Nanobody design against an Enterobacteriaceae tyrosine kinase

Target tyrosine kinase sequence: MDLPLEAKAVLDSMVNIDAQLNELTFKEAEISKLFTKAHPAYRTLLEKRKALEDEKAKLNGRVTAMPKTQQEIVRLTRDVESGQQVYMQLLINSRS

Starting nanobody sequence: QVQLQESGGGLVQAGGSLRLSCAASGSTFGIFSMDWDRQAPGKQRELVATIILGRITAYADSVKGRFTISRDNAKNTVYLQMNSLKPEDTAVYYCNAKVRQRTGVLRDYWGQGTQVTVSS

The starting nanobody covers the target's N-terminal loop (Met1 to Leu3) and two helical stretches, one bearing Lys8, Leu11, Asp12, Val15 and Asn16, the other Ile73, Thr77, Glu81 and Ile92. All structures and binding effects here are computed, not measured. Numbering is sequential along each chain, without an antibody scheme. Edited residues belong to the binder, and the residues they contact belong to the target. Each variant is built on and compared with the baseline, the best design so far.

1. Problem: Leu53 (CDR2) grazes Thr77 and Glu81, and Tyr59 (CDR2) grazes Asp2, Leu3 and Leu5. What does Leu53Arg/Tyr59Phe do? Solution: It gives a predicted gain and becomes the baseline. Arg53 packs on Val80 and forms a salt bridge with Glu81, while Phe59 remains peripheral. Binder Asp35 also pairs with Lys8. Charge pairing probably helps, though neither edit is tested alone.

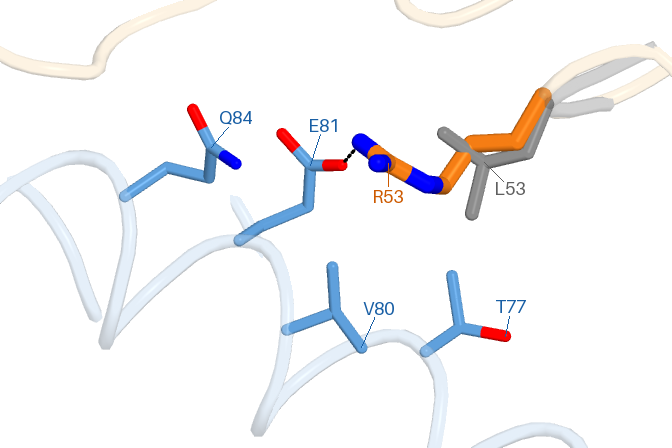
Leu53Arg near target Thr77, Val80, Glu81 and Gln84, with the old side chain gray, the new one orange and the target's residues blue. Only one of the repeated predictions is pictured each time, with dashes for its possible hydrogen bonds; some don't hold up in repeat predictions, and the text doesn't count them.

2. Problem: Leu106 (CDR3) packs on Val15 and Asn16, with a backbone hydrogen bond to Asn16. How does Leu106Tyr fare? Solution: The result is a predicted loss. Tyrosine keeps those contacts and reaches Ala19 and Glu81, but binder Arg53 leaves Val80 and binder Thr103 loses its bond to Gln85. The ring may displace its neighbours.

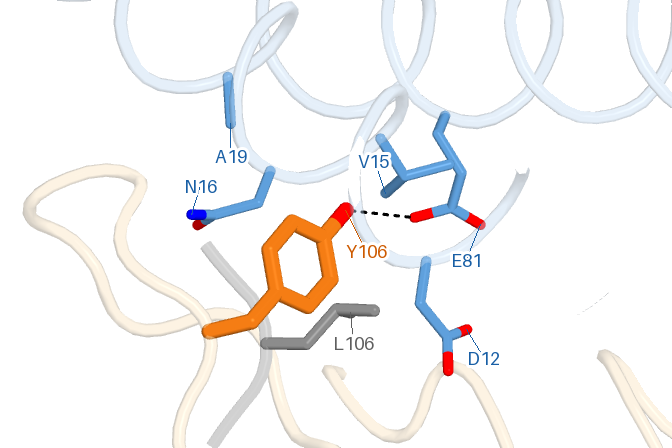
Leu106Tyr near target Val15, Asn16, Ala19 and Glu81.

3. Problem: Ala58 (CDR2) rests on Leu3 and Leu5, and Arg102 (CDR3) on Ile92. What follows from Ala58Phe/Arg102Phe? Solution: A large predicted loss follows, with no reliable placement of the binder. A ring may not fit where alanine sat, but either edit could be responsible.

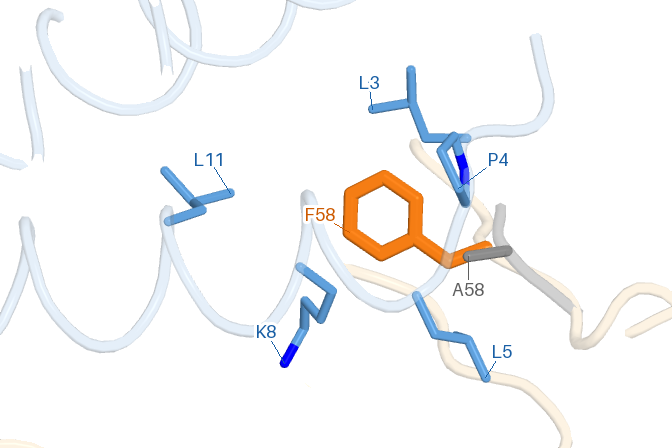
Ala58Phe near target Leu3, Leu5 and Lys8.

4. Problem: In CDR3, Arg100 pairs with Glu81 and bonds to Gln84, Thr103's backbone bonds to Gln85, and Leu106 holds Val15 and Asn16. What about Arg100Tyr/Thr103Gly/Leu106Phe? Solution: The predicted loss is large. Tyr100 contacts Val15, Glu81 and Gln85, and Phe106 keeps leucine's partners. However, Gly103 lacks the Gln85 bond and binder Asp35 loses its Lys8 salt bridge. Glycine may loosen the loop, though the edits are not separated.

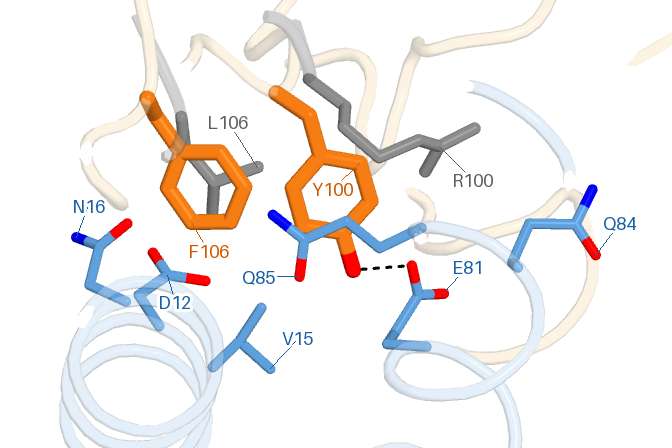
Arg100Tyr and Leu106Phe near target Val15, Asn16, Glu81 and Gln85.

5. Problem: Phe32 (CDR1) packs on Leu11, Val15, Thr77 and Glu81, Arg100 engages Glu81 and Gln84, and Val105 (CDR3) skims Asn16, Ala19 and Gln20. How does Phe32Trp/Arg100Tyr/Val105Gly compare? Solution: A predicted gain makes it the baseline. Trp32 gives up Thr77 but hydrogen-bonds to Asp12. Tyr100 packs on Ala19 and bonds to Glu81 and Gln85, while Gly105 stays marginal. Binder Phe29 now meets Met88, Leu91 and Ile92. Rings that both pack and donate hydrogen bonds plausibly suit this mixed surface, but no edit earns sole credit.

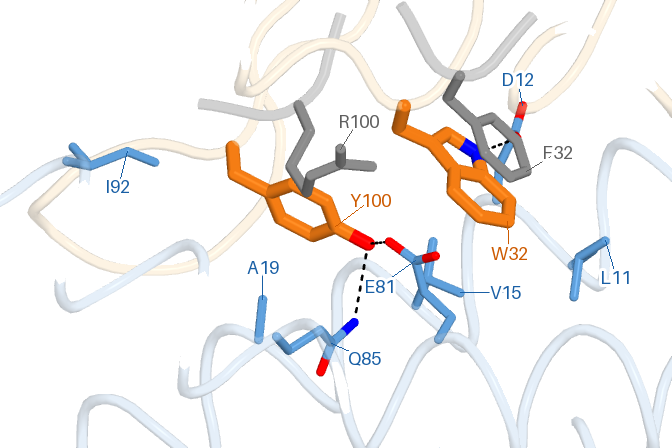
Phe32Trp and Arg100Tyr near target Leu11, Asp12, Val15, Glu81 and Gln85.

6. Problem: Arg53 pairs with Glu81, Phe59 skims the N-terminus, and Tyr100 spans Ala19, Glu81 and Gln85. What does Arg53Asn/Phe59Tyr/Tyr100Lys bring? Solution: It brings a large predicted loss. Tyr59 packs on Asp2 and Lys100 pairs with Glu81, but Asn53 only brushes Val80, and binder Phe29 leaves Leu91 and Ile92. One salt bridge apparently cannot replace both the old bridge and the ring's contacts.

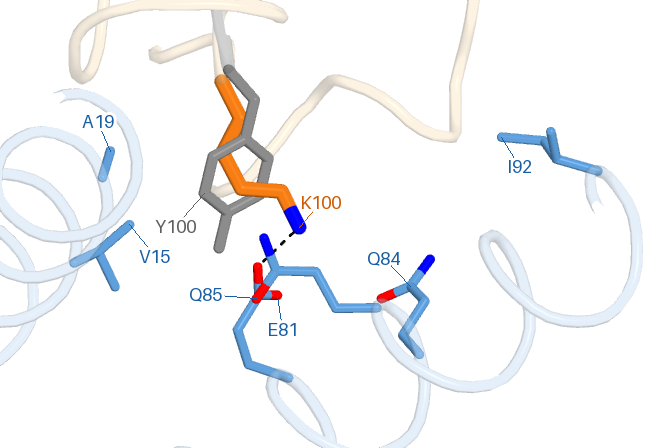
Tyr100Lys near target Ala19, Glu81 and Gln85.

7. Problem: Trp32 touches Leu11, Asp12, Val15 and Glu81, Tyr100 bonds to Glu81 and Gln85, and Leu106 holds Asn16. What happens with Trp32Tyr/Tyr100Arg/Leu106Thr? Solution: Predicted binding is about unchanged, and the baseline stays. Tyr32 keeps the Asp12 bond, Arg100 engages Glu81 and Gln84, and Thr106 adds a bond to Asn16. These polar contacts may offset lost packing on Leu11, Leu91 and Ile92.

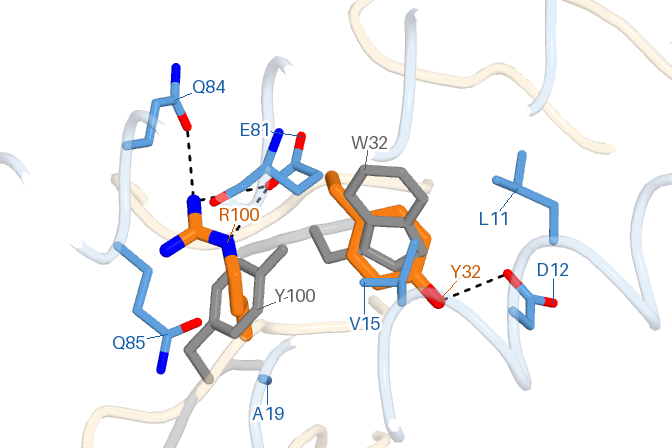
Tyr100Arg and Trp32Tyr near target Asp12, Val15, Glu81 and Gln84.

8. Problem: Ile56 (CDR2) packs on Leu3 and Thr77. What is the effect of Ile56Val? Solution: No clear change is predicted, so isoleucine stays. The shorter valine keeps Leu3 but not Thr77, suggesting that the latter contact is dispensable.

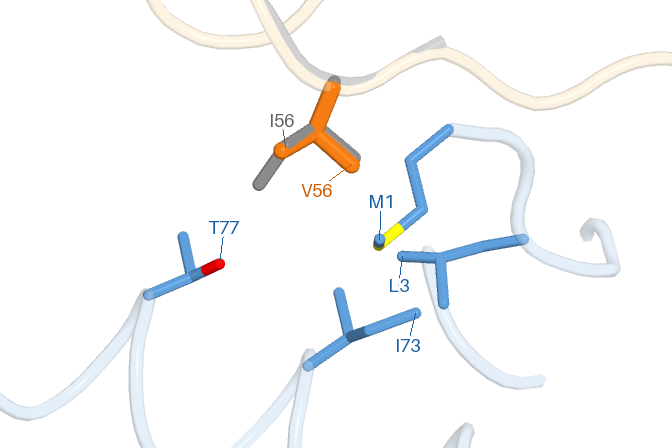
Ile56Val near target Leu3, Ile73 and Thr77.

9. Problem: Tyr100 packs on Ala19 and bonds to Glu81 and Gln85. How does Tyr100Asp fare? Solution: This edit alone causes a large predicted loss, leaving no dependable model of the complex. Aspartate removes the ring and would put negative charge beside Glu81, which probably repels it.

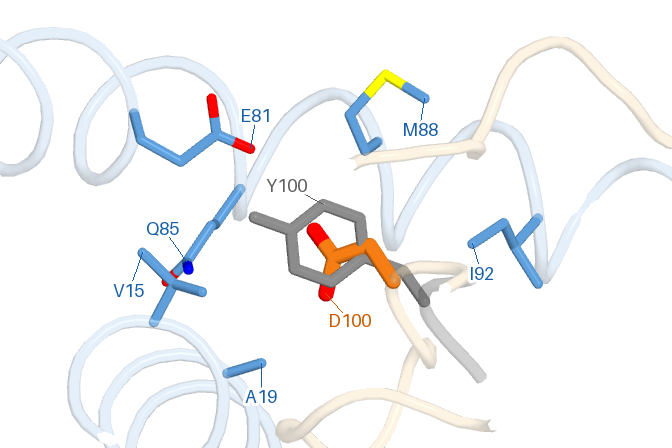
Tyr100Asp, laid onto the earlier design's pose, near target Ala19, Glu81 and Gln85.

10. Problem: Arg55 (CDR2) only brushes Met1. What does Arg55Gly do? Solution: The edit yields a predicted gain and is carried into the baseline. Gly55 makes no lasting contact, and binder Arg102 shifts its packing from Asn93 to Ile92. The contacts do not explain the gain, though glycine may ease the loop's turn.

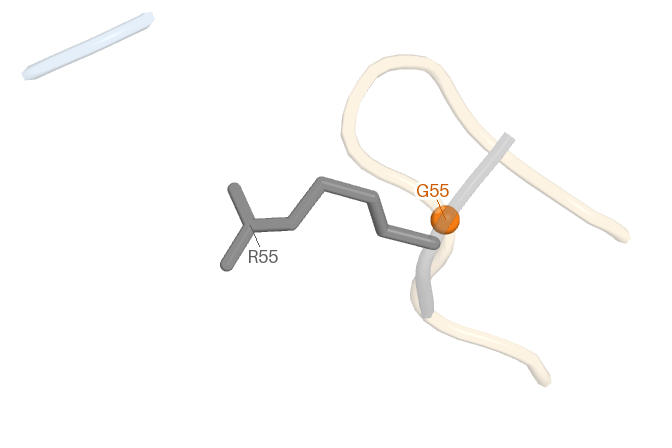
Arg55Gly, with no target residue close enough to be drawn.

11. Problem: Tyr100 covers Val15, Ala19, Glu81 and Gln85, while Leu106 packs on and bonds to Asn16. What comes of Tyr100Arg/Leu106Ser? Solution: A large loss is predicted. Arg100 keeps only Glu81, without a salt bridge, and Ser106 bonds to Asn16 but no longer through its backbone. Binder Trp32 loses its Asp12 bond. Reduced packing at both positions is a likely cause.

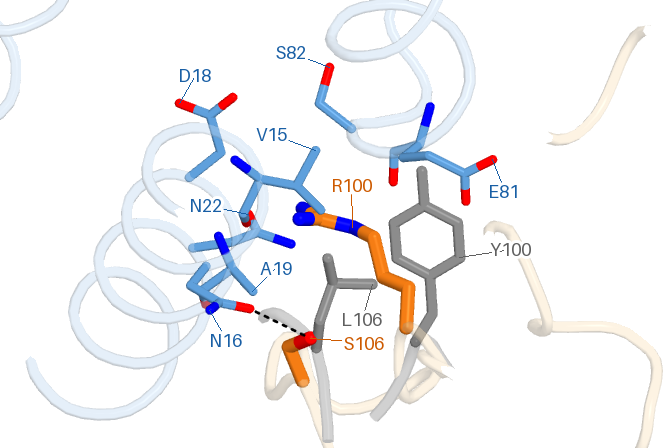
Tyr100Arg and Leu106Ser, with the old binder laid onto the new pose, near target Val15, Asn16, Ala19 and Glu81.

12. Problem: Thr57 (CDR2) bonds backbone to backbone with Met1 and Leu3 and also bonds to Asp2, while Gly104 (CDR3) skims Ala19, Gln20, Glu23 and Gln89. What about Thr57Ile/Gly104Phe? Solution: The pair produces a large predicted loss. Lacking a hydroxyl, Ile57 merely packs on Asp2, and it keeps only the Leu3 backbone bond. Phe104 finds little to touch, and binder Tyr100 loses its Gln85 bond. Lost hydrogen bonds or loop strain could be responsible.

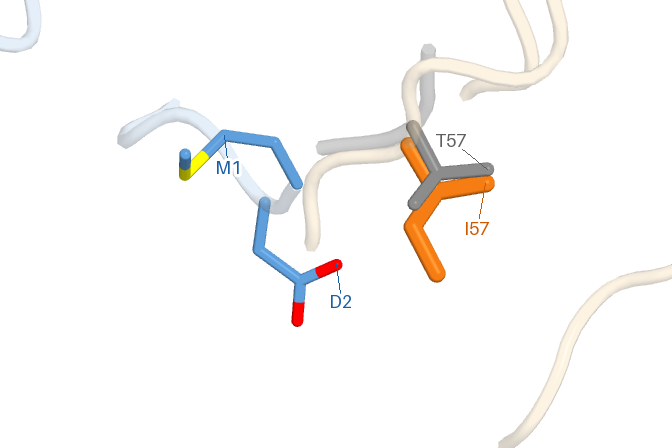
Thr57Ile near target Met1 and Asp2.

13. Problem: Ile56 lies on Leu3 and Thr77, and Tyr100 spans both helical stretches. How does Ile56Leu/Tyr100Arg compare? Solution: It shows a large predicted loss. Leu56 trades Leu3 for Ile73, and Arg100 only packs on Gln85. Arginine misses Glu81 here, which may explain why it fares worse than in variant 7, though Leu56 could contribute.

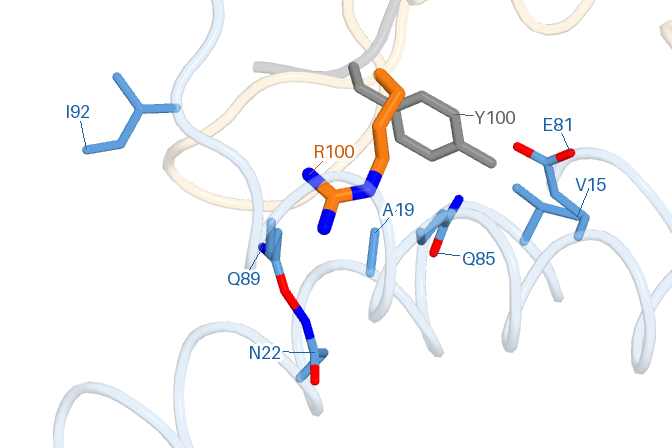
Tyr100Arg near target Val15, Ala19, Glu81 and Gln85.

14. Problem: Thr57 bonds to Met1, Asp2 and Leu3, Phe59 packs on Asp2, and Leu106 holds Asn16. What does Thr57Ile/Phe59Val/Leu106Asp give? Solution: The predicted loss is large, and the binder shifts. Ile57 keeps its backbone bonds, but both it and Val59 lose Asp2. Asp106 has no stable partner, perhaps because the target's Asp12 repels it.

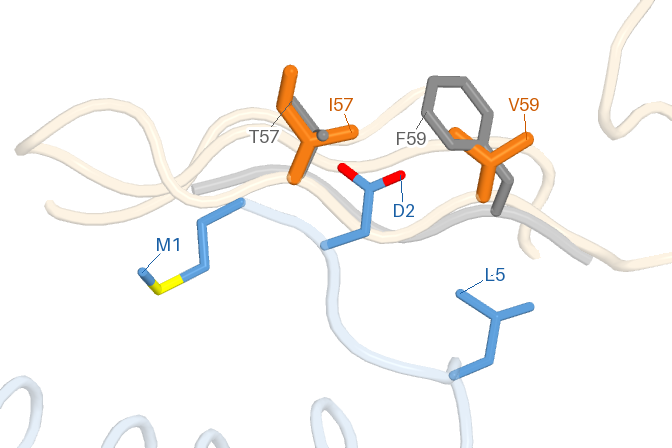
Thr57Ile and Phe59Val near target Met1, Asp2 and Leu5.

15. Problem: Thr57 bonds to Met1, Asp2 and Leu3, and Ala58 packs on Leu3 and Lys8. What follows from Thr57Phe/Ala58Val? Solution: A predicted loss results. Phe57 retains the backbone bonds but not the Asp2 bond. Val58 adds Leu5, yet binder Ser33 and Thr50 lose their bonds to Lys8. The added bulk may disturb this polar network.

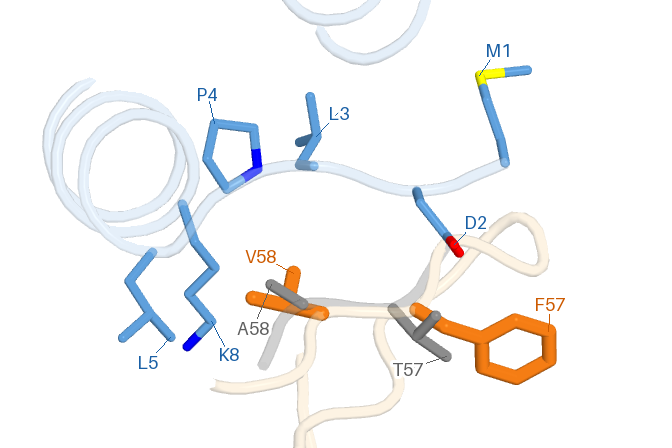
Ala58Val and Thr57Phe near target Asp2, Leu3, Leu5 and Lys8.

16. Problem: Lys98 (CDR3) packs on Asp12 and lies near the like-charged Lys8. How does Lys98Arg fare? Solution: The edit gives a predicted loss. Arg98 forms a salt bridge with Asp12 and remains near Lys8. The contacts leave this result unexplained, and a new salt bridge evidently guarantees nothing.

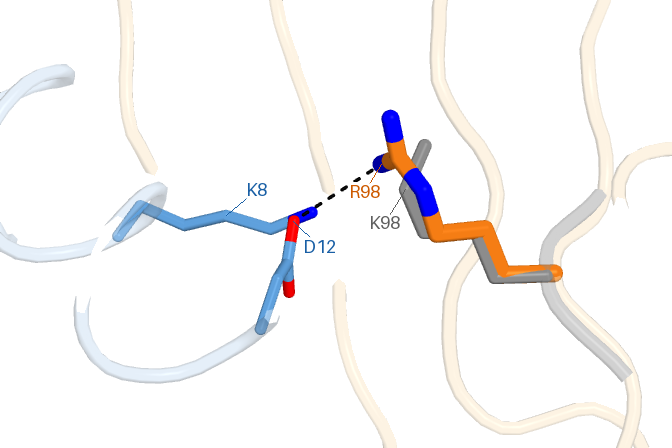
Lys98Arg near target Lys8 and Asp12.

17. Problem: Gly30 (CDR1) grazes Met88, Ile52 (CDR2) grazes Lys8, Leu11 and Thr77, and Phe59 packs on Asp2. What does Gly30Phe/Ile52Asp/Phe59Asn do? Solution: It incurs a large predicted loss, with no trustworthy pose. Burying aspartate beside Leu11 could be costly, but the other edits are also suspects.

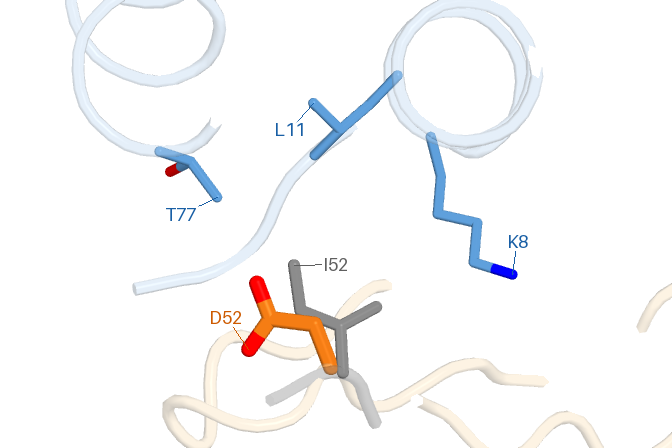
Ile52Asp, laid onto the earlier design's pose, near target Lys8, Leu11 and Thr77.

18. Problem: Phe29 (CDR1) packs on Met88, Leu91 and Ile92, while Thr50 (CDR2) packs on and bonds to Lys8. What about Phe29Tyr/Thr50Val? Solution: The outcome is a predicted loss. Tyr29 keeps Met88 but trades Leu91 and Ile92 for Arg95, and Val50 cannot bond to Lys8. Adding a hydroxyl at a nonpolar patch and removing one beside a charge may both hurt.

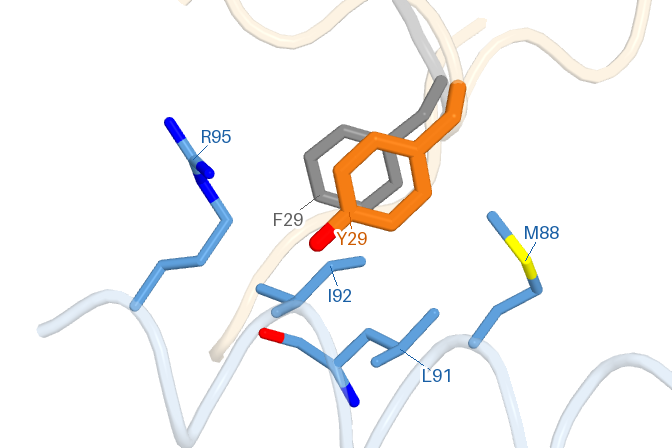
Phe29Tyr near target Met88, Leu91, Ile92 and Arg95.

The best design is variant 10, which carries Phe32Trp/Leu53Arg/Arg55Gly/Tyr59Phe/Arg100Tyr/Val105Gly. It shows a large predicted gain over the start, with a confidently modelled interface.

Final nanobody sequence: QVQLQESGGGLVQAGGSLRLSCAASGSTFGIWSMDWDRQAPGKQRELVATIIRGGITAFADSVKGRFTISRDNAKNTVYLQMNSLKPEDTAVYYCNAKVYQRTGGLRDYWGQGTQVTVSS

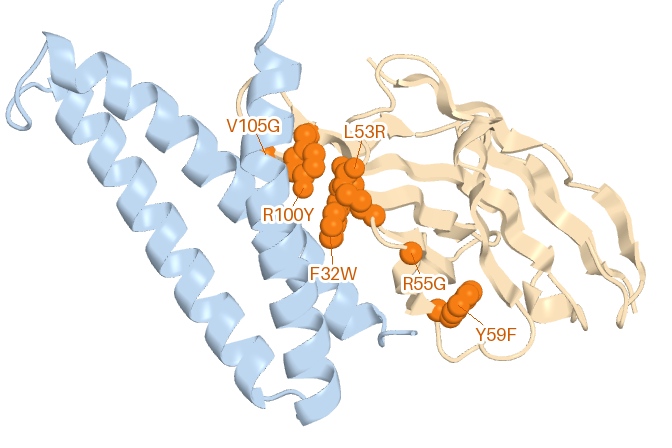
The whole final complex, with the target pale blue, the binder pale orange and side chains that differ from the start as orange spheres.

The predictions favor binder aromatics that can donate hydrogen bonds: Trp32 against target Leu11, Asp12 and Val15, and Tyr100 against target Val15, Ala19, Glu81 and Gln85. Binder Arg53 supplies a positive charge for target Glu81, while nonpolar Phe29 suits the target's Met88, Leu91 and Ile92. Target Lys8 is best met by the binder's small polar Ser33, Asp35 and Thr50. Along the target's N-terminus, the favored binder residues are Ile or Val at 56, hydrogen-bonding Thr57, small Ala58 and Phe59. Glycine suits binder position 55, and Leu106 holds target Asn16.

The predictions disfavor aspartate at binder position 100, tyrosine at 106 and arginine at 98, each tested alone. Combined edits suggest, less certainly, avoiding bulk at 58, aspartate at 52 or 106, and removal of the hydroxyls at 50 and 57.